# Mutating a minibinder against an HscB co-chaperone domain

The target, a co-chaperone HscB C-terminal oligomerisation domain-containing protein from Guyparkeria sp. SCN-R1: MRDDVKEFKARIGMARAAQSGPPEDELRARIESDPTDCEAREALAAKLAIRNDIEGALEQNYQIMLRDRSYNEDAGRRGLIDLFEMLGDSHPLTRQYRRKMFGLLH

The starting 73-residue minibinder: PPSSLERAARELLRQRGPEEVSDEALDFLLRIAGVRARRAGRSRARRFRRARRAARSREELYRVAERFLLEDD

Predicted complex (target, then binder):
Amino acid sequence: MRDDVKEFKARIGMARAAQSGPPEDELRARIESDPTDCEAREALAAKLAIRNDIEGALEQNYQIMLRDRSYNEDAGRRGLIDLFEMLGDSHPLTRQYRRKMFGLLH
Amino acid sequence: PPSSLERAARELLRQRGPEEVSDEALDFLLRIAGVRARRAGRSRARRFRRARRAARSREELYRVAERFLLEDD
């Protein structure tokens, strides 16, 4: 086994984890303190999507739109669209969140 | 501009090998890879579906996601 390769990969992984932002429980605490913290909501939505909590990811992106529609070049709207495409147009969650999104825009 | 989901998927692939991602993360990677392939056009979408169907192991599925998320077409 090559210990230097294993150690190198571990160092890269640790640096990447630090650069990928705070852990989920910290993001949730930030949002609880400040519900308008859209940076935290965006990061949380990605973590939820990675662990297949698609409804949670949808809700965070919806909350970004609700609280700051233009945040980070319409990140909330763009995140919802990505998730809809992942789920498909017929999926109940896609239909539900399109209705919620439409309500914000009109 | 690439979405935060696409950026997160690419970063995950660069940080983790096939043994280091959960089944849920692998499914996420494949779903985003499919979205990106469809947006690139019918030819790339078809190649993605073929590659996914041909994969016979978790590691091969990871390599499909890696190919379609990290390599430009």

The site is mostly helical, with the target's nonpolar Ala46, Ala49, Ile50, Leu83 and Met86 flanked by its acidic Glu42, Asp82 and Glu85. The starting binder met the nonpolar group with Leu5 on its first helix and Phe28, Arg31, Ile32 and Val35 on its second, while its Arg7 and Arg39 formed salt bridges to the acids. All structures and outcomes here were predicted by computation, and none was measured.

## Q15V/F28R

The predicted effect of Q15V/F28R was strongly negative. The binder's Phe28 had rested on the target's Ala49 and Ile50, while Gln15 only grazed the target. The variant could not be placed reliably. A charge on that nonpolar surface is a plausible cause, although the mutations were not separated.

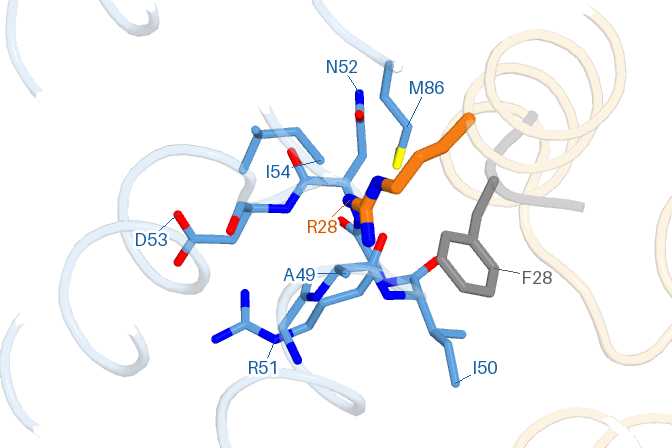
F28R overlaid on the earlier pose near target Ala49, Ile50 and Met86, with the old side chain gray, the new one orange and target residues blue. Throughout, dashed lines are the polar contacts of just the one model drawn; the discussion ignores those that don't recur across predictions.

## L5R

L5R made a far poorer predicted binder than the running best. Leu5 had nestled against the target's Ala46 and Leu83, and with arginine no dependable pose emerged. Burying a charged group among these side chains probably costs too much lost hydration.

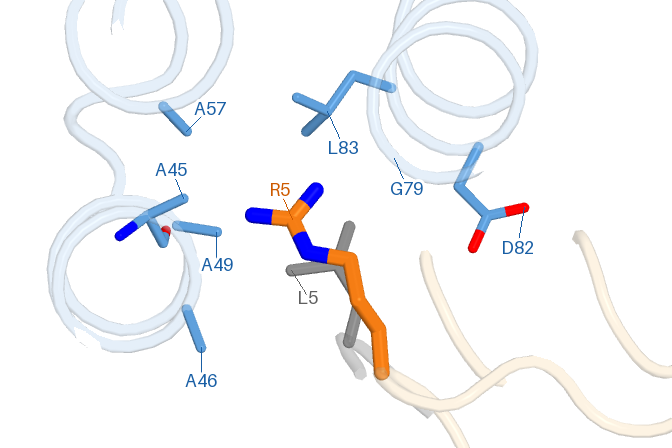
L5R overlaid on the earlier pose near target Ala46, Asp82 and Leu83.

## A25G

A25G left predicted binding essentially unchanged. The binder's Ala25 had shared a backbone hydrogen bond with the target's Ile50, which glycine merely brushed. Leu5 also lost the target's Ala46, so neither contact appeared indispensable.

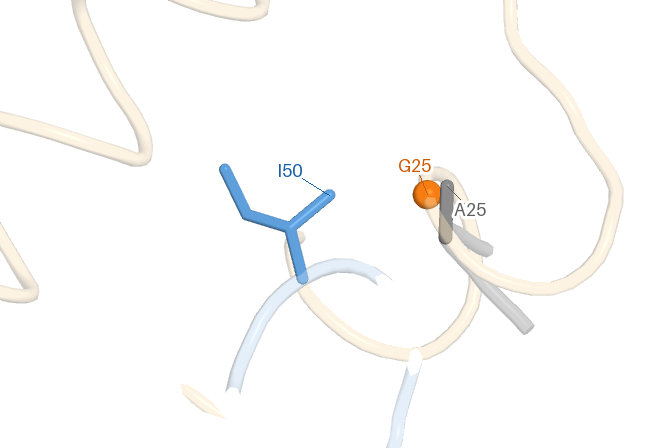
A25G beside target Ile50.

## E11I

The predicted effect of E11I was neutral. The binder's Glu11 had no consistent partner, and isoleucine only skimmed the target's Gln19, presumably burying too little surface to matter.

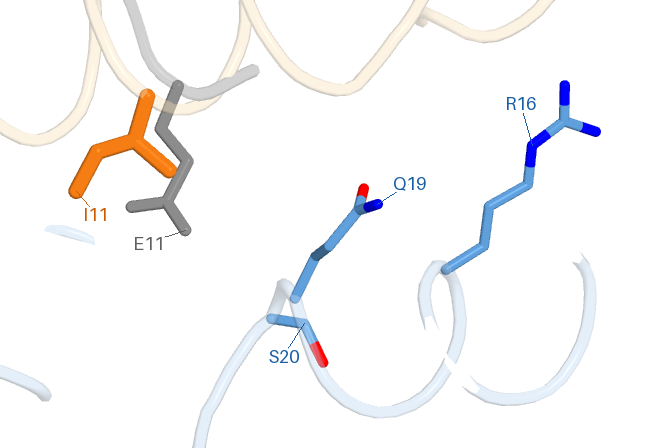
E11I near target Arg16, Gln19 and Ser20.

## L5S

With L5S, the design became a poorer predicted binder. Leucine's packing on the target's Ala46 and Leu83 gave way to faint contacts with Ala49, Asp82 and Leu83, and the binder shifted. Serine is probably too short to fill this space.

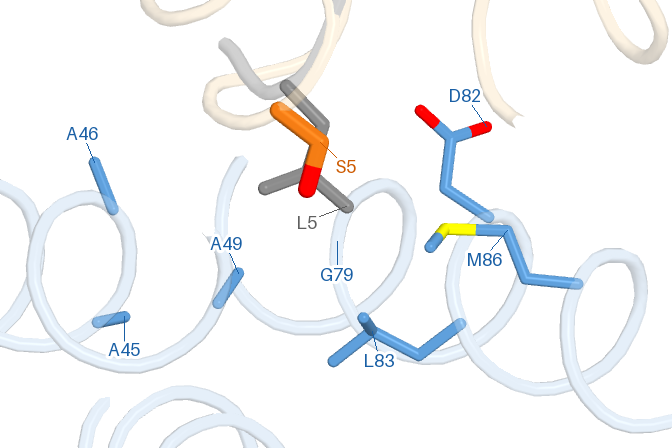
L5S among target Ala46, Ala49, Asp82 and Leu83.

## F28T

F28T had a negative predicted effect. Threonine kept the target's Ile50 but lost Ala49. The binder's Leu5 also came away from the target's Ala46 and Leu83, and its Ile32 from Met86, suggesting that the ring helped seat both helices.

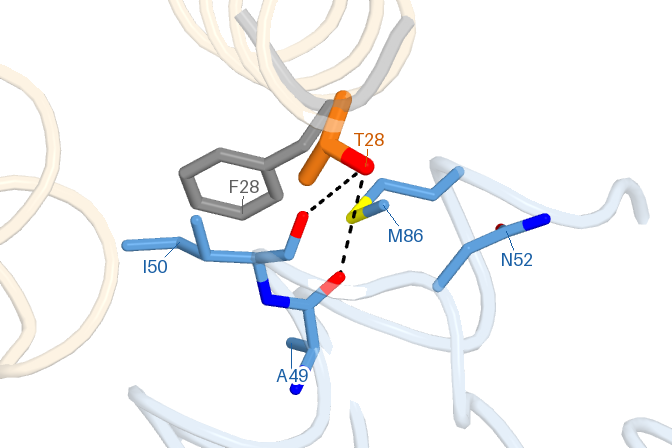
F28T facing target Ala49 and Ile50.

## L5E/Q15E

For L5E/Q15E, the predicted effect was sharply negative. Leu5 had been well packed and Gln15 peripheral, and the variant found no convincing pose. Glu5 would bring a charge into nonpolar surroundings near the target's Asp82, a likely penalty, though Glu15 may have contributed.

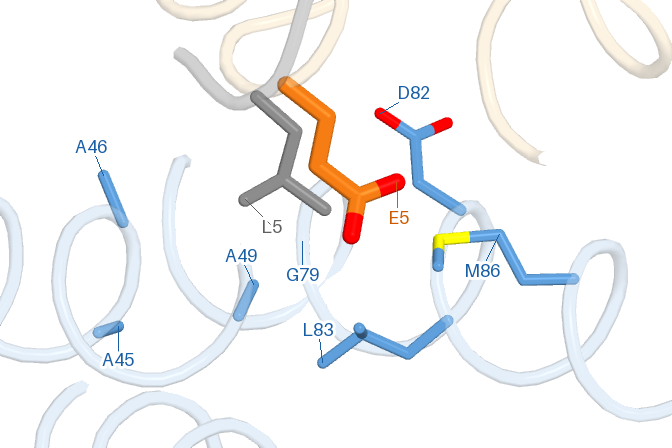
L5E overlaid on the earlier pose near target Ala46, Asp82 and Leu83.

## R38W

R38W yielded a poorer predicted binder. The binder's Arg38 had only lightly touched the target's Glu85, yet tryptophan left the pose uncertain. That slight contact explains little, but a positive charge may help near this acidic edge.

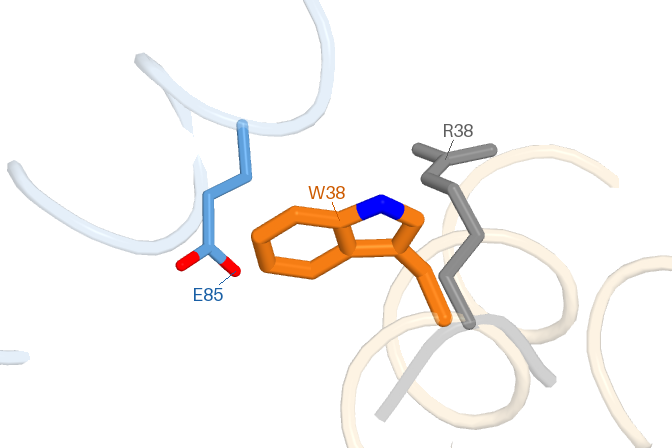
R38W beside target Glu85.

## L5Q/V35I

L5Q/V35I was predicted to bind about as well as the running best. Gln5 traded leucine's packing for glancing contacts with the target's Ala49, Asn61, Gly79 and Leu83. Ile35 kept valine's contacts with the target's Glu85 and Met86 and added Asp82. The binder's Arg38 gained a salt bridge to Glu85, while its Ile32 lost Met86. Gains may have offset losses, or a long, uncharged side chain may be tolerable at position 5.

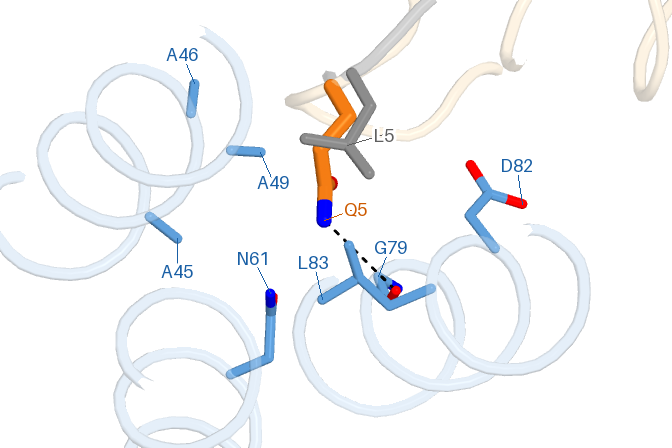
L5Q among target Ala49, Asn61, Gly79 and Leu83.

## S3F

The predicted effect of S3F was negative. The binder's Ser3, just before its first helix, had hydrogen-bonded to the target's Asp82. Phenylalanine has no hydroxyl to do this and may crowd the spot, and its modelled pose was unreliable.

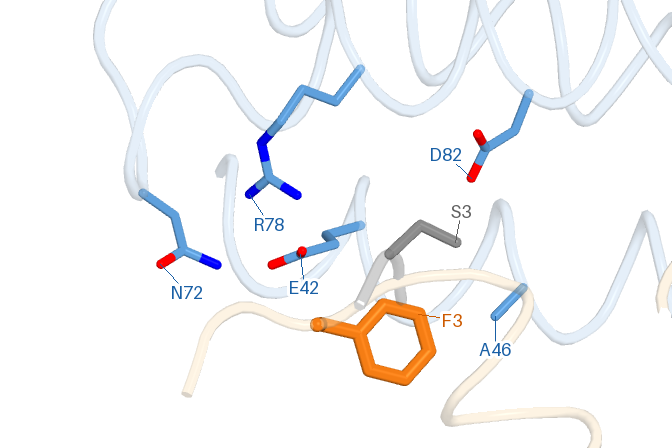
S3F overlaid on the earlier pose near target Glu42, Arg78 and Asp82.

## I32L

I32L produced a better predicted binder and became the running best. Isoleucine had packed against the target's Met86, whereas leucine scarcely reached it, so the contacts do not explain the gain. Leucine generally suits helices better than β-branched isoleucine, and may have steadied the second helix.

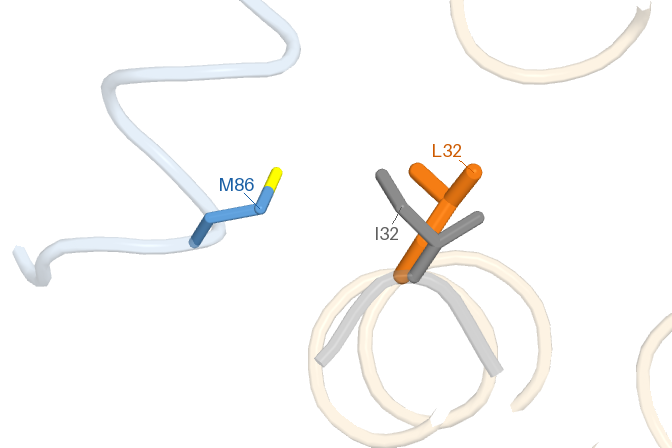
I32L beside target Met86.

## R16N/D27N

Added to I32L, R16N/D27N had a positive predicted effect and was carried forward. In the binder's loop, Arg16 had grazed the target's Gln19, while Asn16 grazed the target's Arg16. The binder's Asn27 lost aspartate's faint contact with the target's Asn52, and its Arg31 gained a hydrogen bond to the backbone of Met86. Less repulsion between the two chains' arginines may have helped, but neither mutation was tested alone.

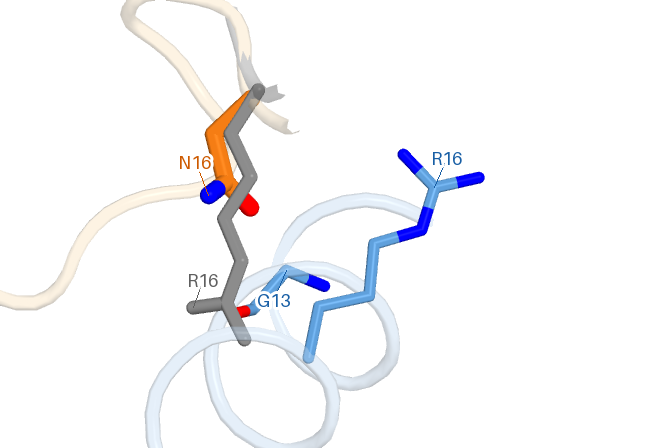
R16N near target Gly13 and Arg16, with the old binder overlaid on the new pose.

## L5F

L5F gave a better predicted binder and joined the running best. Phenylalanine kept leucine's contacts with the target's Ala46 and Leu83 and extended to Ala49, Gly79, Asp82 and Met86. The binder's Leu32 now packed against Met86, although its Arg31 lost the backbone hydrogen bond. The target's small alanines and glycine apparently leave a hollow that a ring fills more completely.

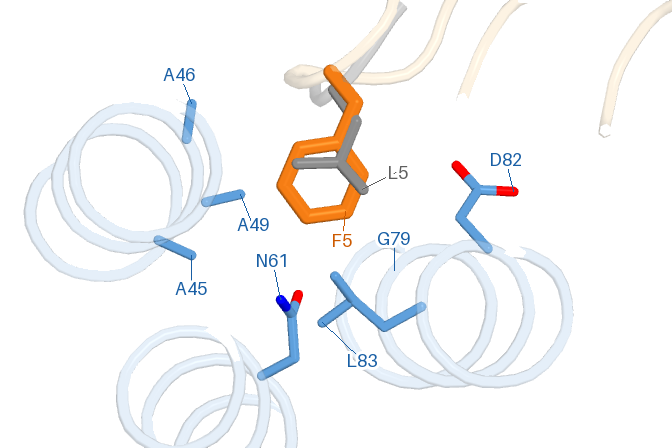
L5F among target Ala46, Ala49, Gly79, Asp82 and Leu83.

## N16Q

N16Q made no appreciable predicted difference. The binder's Asn16 had skimmed the target's Gly13 and Arg16, and glutamine had no lasting partner. New packing of the binder's Glu11 on the target's Gln19 and Ser20 brought no net gain.

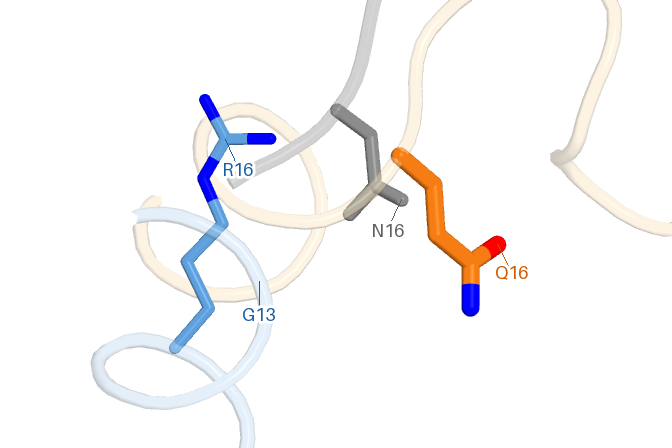
N16Q near target Gly13 and Arg16.

## E11L/F28Y

E11L/F28Y was a poorer predicted binder than the running best. Leu11 packed against the target's Ser20, which glutamate had only brushed. Tyr28 kept the target's Ala49 and Ile50 but lost Met86, which Phe28 reached in the running best.

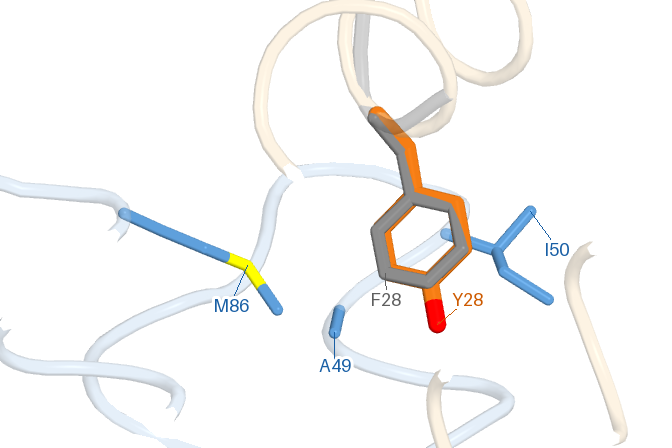
F28Y near target Ala49, Ile50 and Met86, with the old binder overlaid on the new pose.

## F28Y

On its own, F28Y also had a negative predicted effect, so it could account for the preceding result. Tyrosine again held the target's Ala49 and Ile50 without Met86, and the binder's Arg31 lost Met86 too. The added hydroxyl probably fits badly on this nonpolar surface.

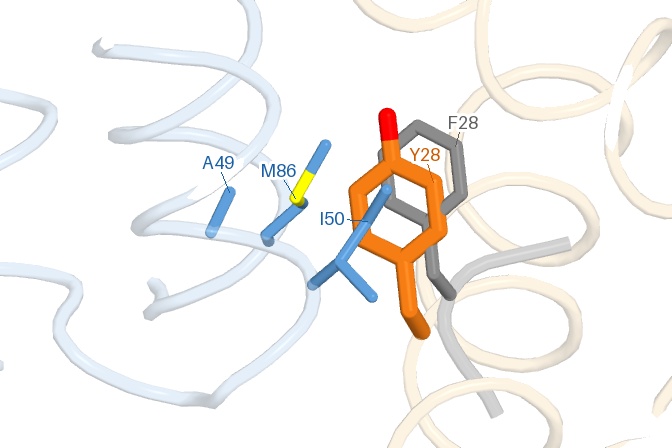
F28Y facing target Ala49, Ile50 and Met86.

## N16D

Predicted binding held level with N16D. Aspartate gave up asparagine's light contacts and formed no steady salt bridge with the target's Arg16, while the binder's Gln15 gained packing on the target's Ala18. A nearby opposite charge was evidently not enough.

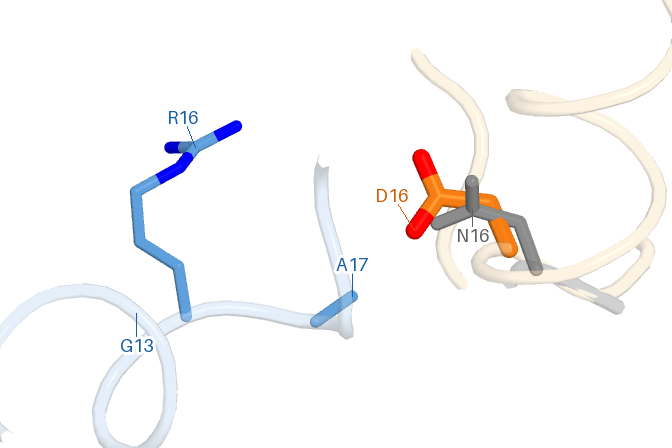
N16D near target Gly13, Arg16 and Ala17.

## E20Q

The predicted effect of E20Q was negligible. The binder's Glu20 had formed a salt bridge with the target's Arg16, whereas glutamine just grazed the target's Met14. This loop's ion pair may be worth little because water competes for both charges.

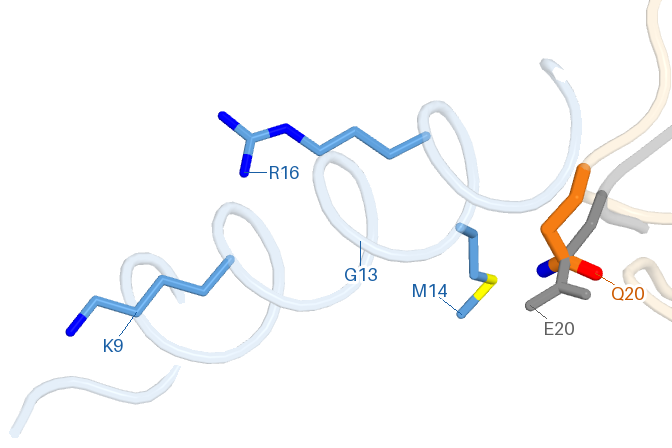
E20Q near target Met14 and Arg16.

## The resulting design

The best design overall carried L5F/R16N/D27N/I32L. It was a far better predicted binder than the starting design, with a confidently modelled interface.

Its sequence: PPSSFERAARELLRQNGPEEVSDEALNFLLRLAGVRARRAGRSRARRFRRARRAARSREELYRVAERFLLEDD

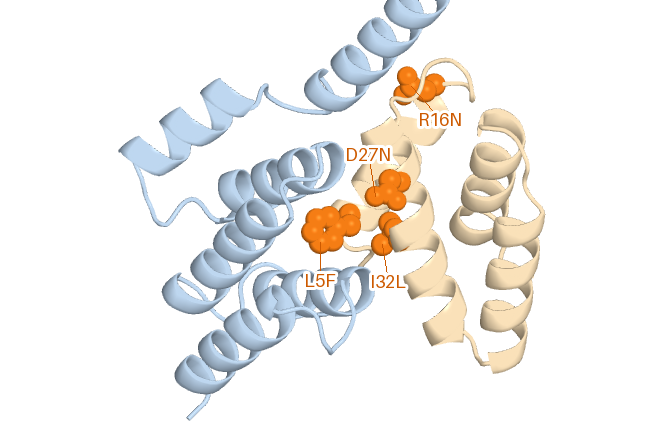
The final complex, with the target pale blue, the binder pale orange and the mutated side chains as orange spheres.

## What this target wants from a binder

The predictions favor a nonpolar core built on binder positions 5 and 28. Phenylalanine suited position 5, in the hollow around the target's Ala46, Ala49, Gly79 and Leu83. It also did best at 28, against the target's Ala49, Ile50 and Met86. The binder's Arg31, Leu32 and Val35 completed the packing around Met86, with leucine preferred to isoleucine at 32.

At the acidic rim, the predictions favor keeping the binder's Ser3, which bonded to the target's Asp82, and its Arg38 beside Glu85. The binder's Arg7 and Arg39 paired with the target's acids in the final model but were never varied. Asparagines at binder positions 16 and 27 helped as a pair, while single changes at 11, 20 and 25, and further ones at 16, mattered little.

The modelled results argue against charge at positions 5 and 28, serine at 5, threonine or tyrosine at 28, and bulky aromatics at 3 and 38.